The target is a type I restriction modification DNA specificity domain-containing protein from Bacillota.

Target sequence: MSRYKLGDISEIQSGPFGTQLHKDEYVSEGIPMLNSKNIGNGVIVEDSLDFVPESVCARLPRYILKEGDILFGRAGTIERHTYVDSKYDGCFQGTNCIRIRCKNKQKSLYISYYLWLSELKVKIENVAGGSIQSYITTDLLKDIEIEIPDDYEKQANFFLLIDEKIRNNNQINDNLAA

Starting minibinder sequence: SEEEEEEEKEIEELKKELIEKLSELAPESVPEVAPGLDMPNKKALEMIVGRLEQKVEPFRKKKEKQ

This is the structural model for those sequences.
Amino acid sequence: MSRYKLGDISEIQSGPFGTQLHKDEYVSEGIPMLNSKNIGNGVIVEDSLDFVPESVCARLPRYILKEGDILFGRAGTIERHTYVDSKYDGCFQGTNCIRIRCKNKQKSLYISYYLWLSELKVKIENVAGGSIQSYITTDLLKDIEIEIPDDYEKQANFFLLIDEKIRNNNQINDNLAA
Amino acid sequence: SEEEEEEEKEIEELKKELIEKLSELAPESVPEVAPGLDMPNKKALEMIVGRLEQKVEPFRKKKEKQ
């Protein structure tokens, strides 16, 4: 079991500033942009996606998302985050979105699940002053301590199975309700 | 030992809680997940239960409003 500060084992990046990406550059069809409104509890919410053209990705390549990234909405809560699966590889990081990137996708998945520990939520909310409902910042995320076992890859594979089963079942239920 | 017995009891309780929550969210997946429940360690079970709790509370509230 190894102990790390999240900022020491990941790259944490805020989305582009408004001066880098203007709303008039958005298009009706193109590369999906994932912003805070699209980040649920372990799920991407596609109800109102914005899109950018490939020329924006070429100009701002550091905001291109990869499978294994973890996304938070700026000023969200700890539980409101999601792992970027292969479906969203190559999407664009929105202006109000924080991205956490580890070099290892399996470690990222483990960390994404670690961030749902109830004891961590209590600890972070006590630090944030108890009454604050919107507290996630890059500085707060950098200081989170994560315990990673030697067999984290095996643990992460099991987490992936569970998320896939929950995600697939939700899609089936939505279709049947229609 | 006494400590080993208490930890084993806690692990079994976490497995039961995991299955209960999964049964509410995705009942058809339980037979596919249950055979692997001996693989996660105690901390990983706590992490999974925390994940499922974040899904279950909103789901229960929607059903009760129907």

Every structure and binding outcome here is a computed prediction, and none has been measured in an experiment.

## Round 1: Position 41

We begin with p.Asn41Gln, in a binder loop, and predicted binding is weaker. The binder's Asn41 makes a backbone hydrogen bond with target Gln155. Glutamine, one methylene longer, bonds to target Asp151 instead, and farther away binder Arg51 stops resting against target Tyr113. The new bond apparently does not repay those losses, so the starting design remains our reference.

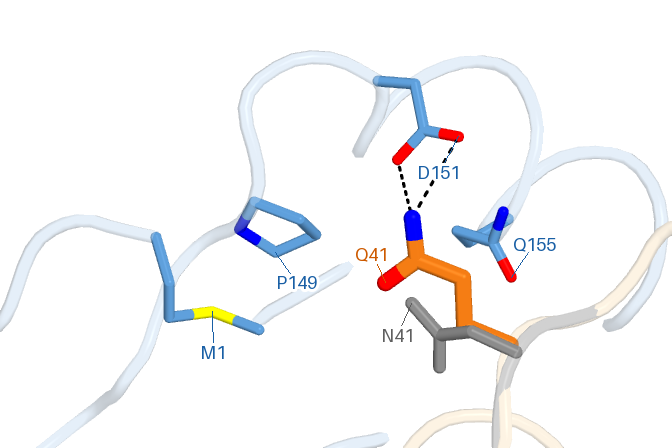
The p.Asn41Gln site, with the old side chain gray, the new one orange, and target Met1, Pro149, Asp151 and Gln155 blue. Each close-up shows one of several predicted models, with close polar atoms joined by dashes; the discussion ignores those that don't recur across predictions.

## Round 2: Positions 37 and 39

Next come p.Leu37Gly and p.Met39Arg, in the binder's second helix. Predicted binding is greatly reduced. Leu37 and Met39 both lie against target Phe158, and Met39 also reaches target Lys154 and Gln155. Neither replacement holds a lasting contact. Glycine removes a hydrophobic side chain and may loosen the helix, while arginine may be repelled by Lys154. We cannot divide the blame, and both are dropped.

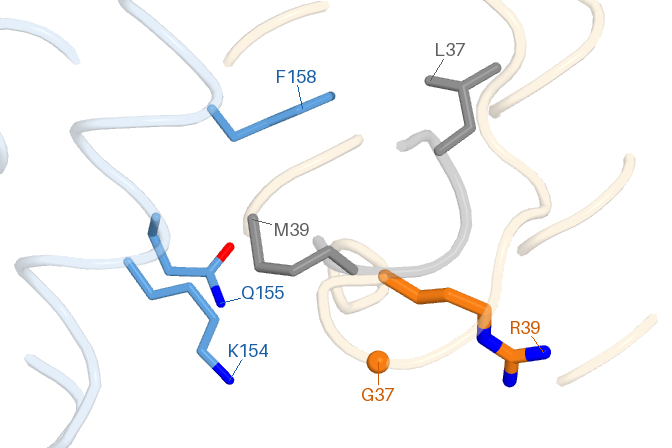
The changes p.Leu37Gly and p.Met39Arg beside target Lys154, Gln155 and Phe158.

## Round 3: Positions 39 and 55

With p.Met39Leu in the second helix and p.Lys55Leu in the third, predicted binding is essentially unchanged. Binder Lys55 only grazes the target's Asn41, whereas leucine settles against target Ile166. But position 39 trades its packing for a backbone hydrogen bond with target Gln155, and binder Leu37 and Ile48 leave target Phe158. Gains and losses may cancel, and the reference stands.

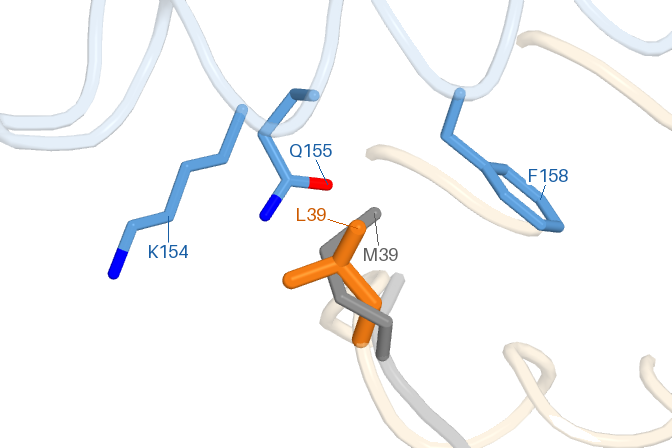
The p.Met39Leu site with target Lys154, Gln155 and Phe158.

## Round 4: Positions 27 and 36

A design carrying p.Pro27Thr and p.Gly36Ile, both in the second helix, is expected to be a much weaker binder. Position 27 has no stable target partner either way. Isoleucine presses against target Phe158, which glycine hardly reaches, but binder Leu37 loses that same ring. Binder Ser29 and Met39 also part from target Lys165 and Lys154, respectively. The added bulk may displace the helix, and we keep neither change.

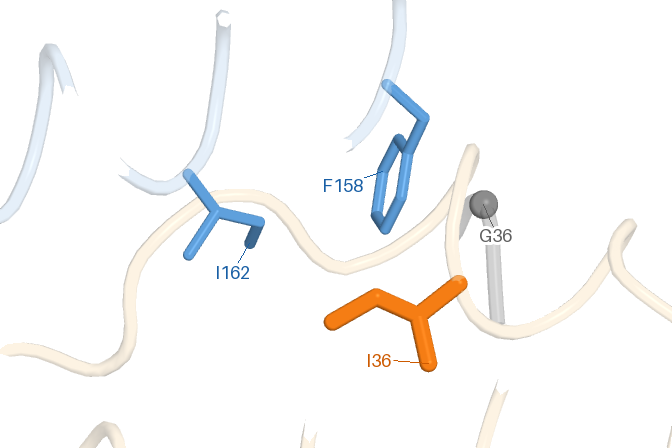
The p.Gly36Ile site near target Phe158 and Ile162, with the old binder overlaid on the new pose.

## Round 5: Positions 43 and 52

In the third helix, p.Lys43Arg and p.Leu52Pro together are predicted to diminish binding sharply. In the reference, binder Lys43 touches target Leu117 and forms a salt bridge with target Glu119, while binder Leu52 skims target Ile162 and Ile166. The variant cannot be placed reliably, so we have no new contacts to read. Proline, a helix breaker, is the likelier culprit, but the pairing cannot establish that. Both are discarded.

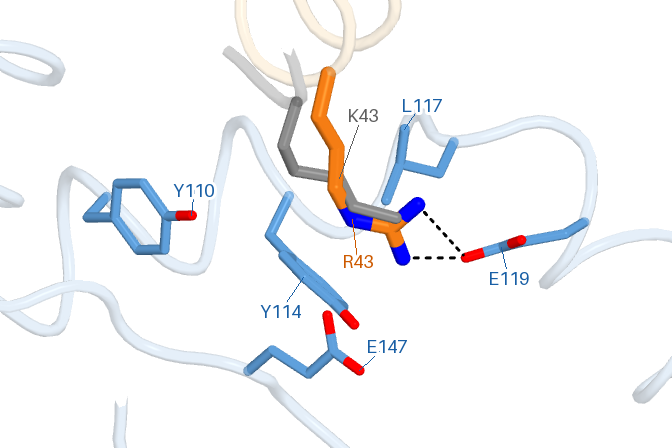
The p.Lys43Arg site with target Tyr110, Tyr114, Leu117, Glu119 and Glu147.

## Round 6: Position 40

Now take p.Pro40Met, in the loop between the second and third helices. Predicted binding is stronger. Proline touches only target Phe158, while methionine lies against both Phe158 and target Gln155. Its binder neighbor Met39 gives up those same two partners, which suggests that a long, flexible, nonpolar side chain covers this patch better from position 40. This design becomes the reference.

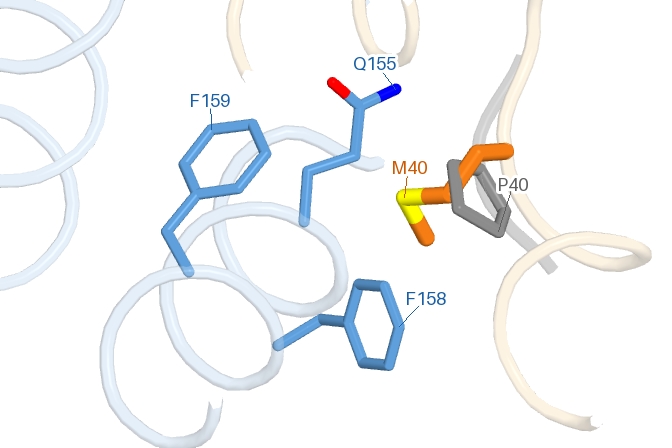
The change p.Pro40Met beside target Gln155, Phe158 and Phe159.

## Round 7: Positions 55 and 58

The third-helix pair p.Lys55Ala and p.Pro58Ile is predicted to boost binding. In the current reference, binder Lys55 rests on target Ile166, and alanine preserves that contact. Isoleucine reaches the target's Asn41, where proline has no regular partner, and may also make the helix more regular.

Elsewhere, binder Ile48 gains target Tyr113, binder Val33 loses target Ile162, and binder Arg51 loses its bond to the backbone of target Asn41. Neither change can claim the credit alone, and both enter the reference.

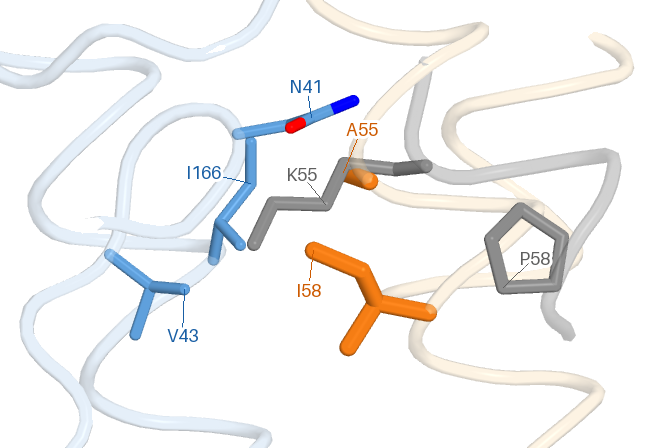
The changes p.Lys55Ala and p.Pro58Ile with target Asn41, Val43 and Ile166.

## Round 8: Positions 25 and 62

Combine p.Leu25Asn in the first helix with p.Lys62Phe in the third, and predicted binding is far weaker. Position 25 loses its backbone hydrogen bond with target Asn169 and merely brushes target Asn170. Phenylalanine also just brushes Asn170, and removes a positive charge near target Asp174. Despite some gains elsewhere, binder Lys43 loses a salt bridge to target Glu147 and binder Met40 leaves target Gln155. These losses plausibly add up, and the reference stays.

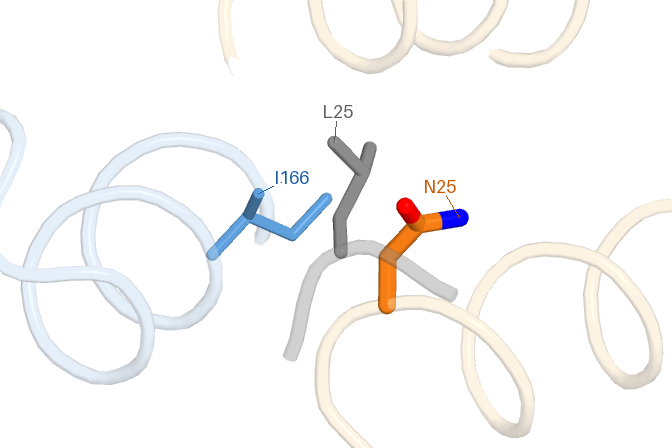
The p.Leu25Asn site beside target Ile166.

## Round 9: Position 55

On its own, p.Ala55Leu gives a design that is inferior by the score. Both side chains sit against target Ile166, so the larger one finds no new partner. Meanwhile the adjacent binder Gln54 loses its packing against target Asn41 and Trp116, though binder Val33 and Ala44 gain contacts. Leucine may crowd this stretch of the third helix. Its neutral showing in round 3 involves a different reference and a second change. Alanine stays.

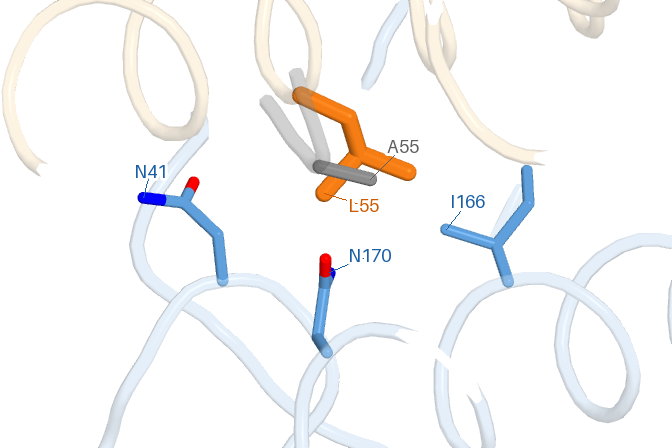
The change p.Ala55Leu with target Asn41, Ile166 and Asn170.

## Round 10: Positions 33 and 52

Here we have p.Val33Ile in the second helix and p.Leu52Glu in the third, and predicted binding is sharply reduced. Isoleucine keeps valine's contact with target Phe158 and adds target Ile162 and Lys165. However, binder Leu52 now leans on target Ile166, which glutamate scarcely reaches, and binder Ala55 loses Ile166 too. A charge beside this hydrophobic patch may cost more than the added packing returns. Neither change is kept.

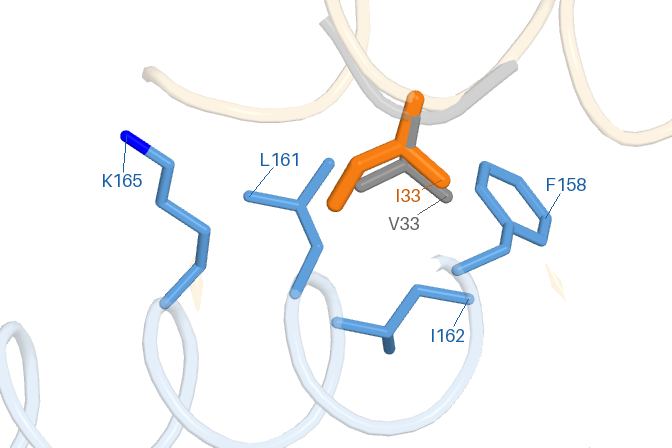
The p.Val33Ile site among target Phe158, Leu161, Ile162 and Lys165.

## Round 11: Positions 25 and 54

Pairing p.Leu25Asn with the third-helix change p.Gln54Met makes predicted binding much weaker. This time binder Asn25 retains the backbone bond with target Asn169 and also touches target Ile172. Methionine stays against target Glu79 and Trp116, but loses glutamine's hydrogen bond and packing with target Asn41. That missing polar link may matter, as may asparagine's poorer fit in a helix. We retain the reference.

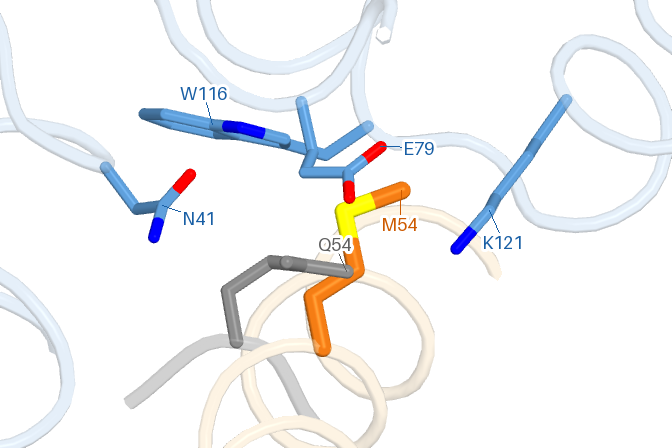
The change p.Gln54Met with target Asn41, Glu79, Trp116 and Lys121.

## Round 12: Positions 29 and 52

With p.Ser29Asn in the second helix and p.Leu52Ala in the third, the design is expected to be a weaker binder. Position 29 meets target Lys165 either way, but alanine is almost out of reach of target Ile166. Binder Leu22 picks up target Ile162 and Ile166, while binder Val33 and Leu37 come off target Phe158. The helices may be shifting around the space leucine leaves, and the pair is set aside.

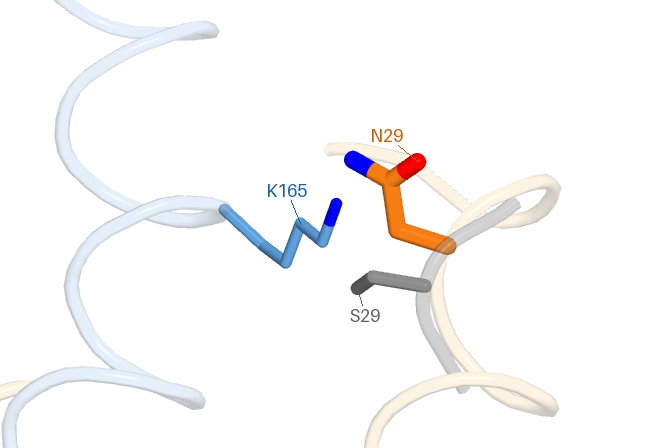
The p.Ser29Asn site next to target Lys165.

## Round 13: Position 51

The third-helix change p.Arg51Tyr leaves predicted binding about the same. Arginine forms a salt bridge with target Asp163, bonds to the backbone of target Gly42, and lies against target Tyr113 and Trp116. Tyrosine keeps Trp116, adds target Phe159 and hydrogen-bonds to Asp163. The site seems to accept either large side chain with a hydrogen-bonding tip, charged or not. The reference keeps arginine.

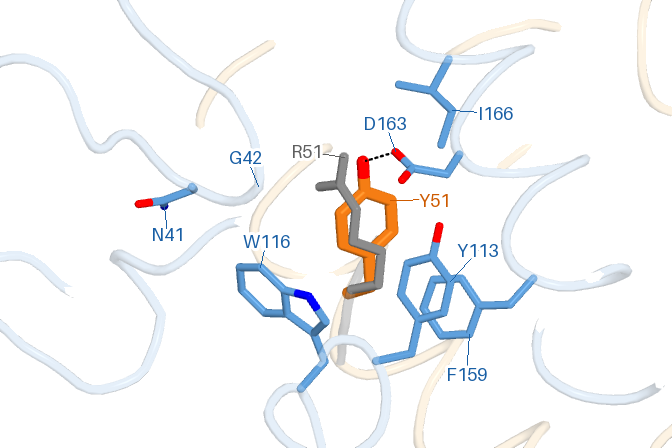
The change p.Arg51Tyr among target residues including Gly42, Tyr113, Trp116, Phe159 and Asp163.

## Round 14: Positions 26 and 39

Now consider p.Ala26Val, in the loop after the first helix, with p.Met39Glu. Predicted binding is improved. Alanine touches only target Asn169, while valine extends to target Lys165 and Ile166. Binder Met39 has no persistent partner in this reference, but glutamate lies along target Lys154 and forms a salt bridge with it. Fuller packing and complementary charge could each contribute, and both changes join the reference.

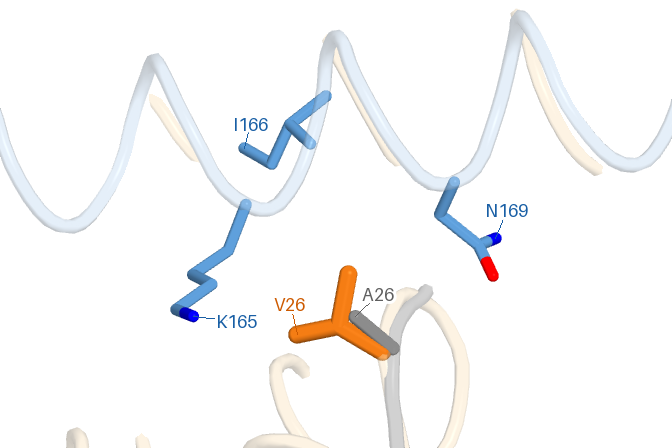
The p.Ala26Val site with target Lys165, Ile166 and Asn169.

## Round 15: Positions 25 and 26

After the neighboring changes p.Leu25Ile and p.Val26Leu, predicted binding is effectively unchanged. Isoleucine preserves the backbone bond with target Asn169 and adds contact with target Ile172. Leucine at position 26 meets target Lys165, Ile166 and Asn169, just as valine does. This corner appears to tolerate similar hydrophobic side chains without rewarding extra size, so the reference holds.

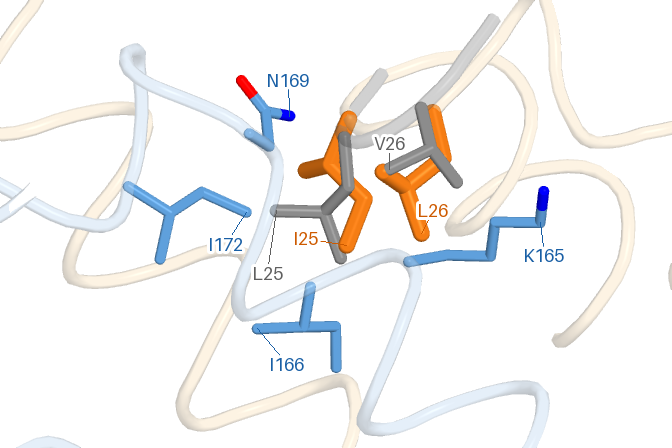
The changes p.Leu25Ile and p.Val26Leu beside target Lys165, Ile166, Asn169 and Ile172.

## Round 16: Position 62

Near the end of the third helix, p.Lys62Ala makes no appreciable difference to predicted binding. Lysine's salt bridge with target Asp174 disappears, and alanine touches target Asn175. Binder Ile58, Phe59 and Gln66 gain contacts with target Leu176, Ile172 and Asn175, respectively, while binder Val26 leaves target Ile166. The bridge may be worth little, or the new contacts may replace it. Lysine remains.

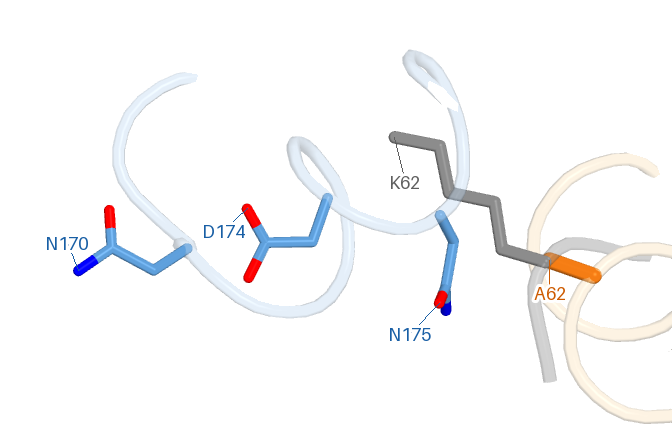
The p.Lys62Ala site with target Asn170, Asp174 and Asn175.

## Round 17: Positions 25 and 54

The combination of p.Leu25Lys and p.Gln54Met is predicted to diminish binding. Lysine maintains the backbone bond with target Asn169. Methionine keeps glutamine's packing against target Asn41, Glu79 and Trp116, but lacks its hydrogen bond to Asn41. That loss echoes round 11 and suggests the amide matters, although position 25 changes both times. Neither change is adopted.

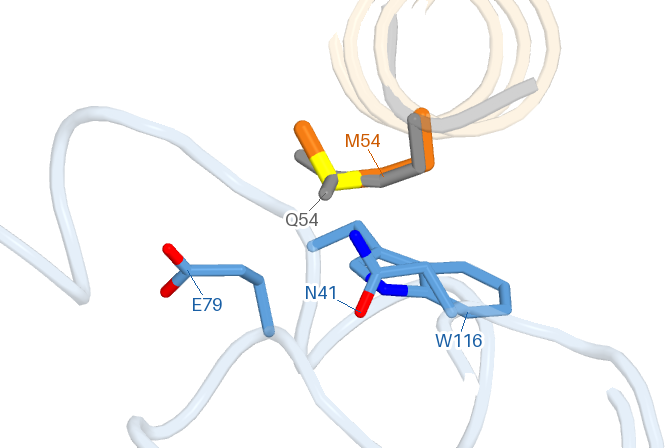
The change p.Gln54Met beside target Asn41, Glu79 and Trp116.

## The design and its lessons

The best design overall comes from round 14 and carries p.Ala26Val, p.Met39Glu, p.Pro40Met, p.Lys55Ala and p.Pro58Ile. Its predicted binding is far stronger than that of the starting design, and its interface is modelled with confidence.

Final sequence: SEEEEEEEKEIEELKKELIEKLSELVPESVPEVAPGLDEMNKKALEMIVGRLEQAVEIFRKKKEKQ

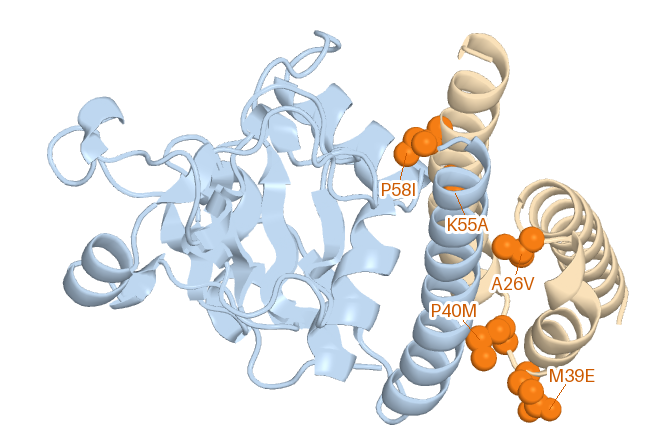
The whole final complex, with the target pale blue, the binder pale orange, and side chains that differ from the start as orange spheres.

So what does this target want? The predictions favor a hydrophobic center, with binder Val33, Leu37, Met40 and Ile48 around target Phe158, and binder Met47 against target Tyr110, Tyr113, Tyr114, Leu117 and Phe159. Methionine at position 40 is the only gain isolated by a single change. They also favor alanine over leucine at binder position 55 and, as parts of pairs, valine at 26 and isoleucine at 58.

Around that center, they favor matched polar groups: binder Glu39 facing target Lys154, binder Glu32 facing target Lys165, binder Lys43 with target Glu119 and Glu147, and binder Gln54 bonding to target Asn41. Binder position 51 accepts arginine or tyrosine against target Trp116 and Asp163, while the charge at 62 appears dispensable.

The warnings come mostly from paired changes, so they are tentative. In the binder, the predictions disfavor glutamine at 41, bulk at 36, glycine at 37, arginine at 39, polar replacements for Leu25, methionine at 54, and proline, glutamate or alanine in place of Leu52.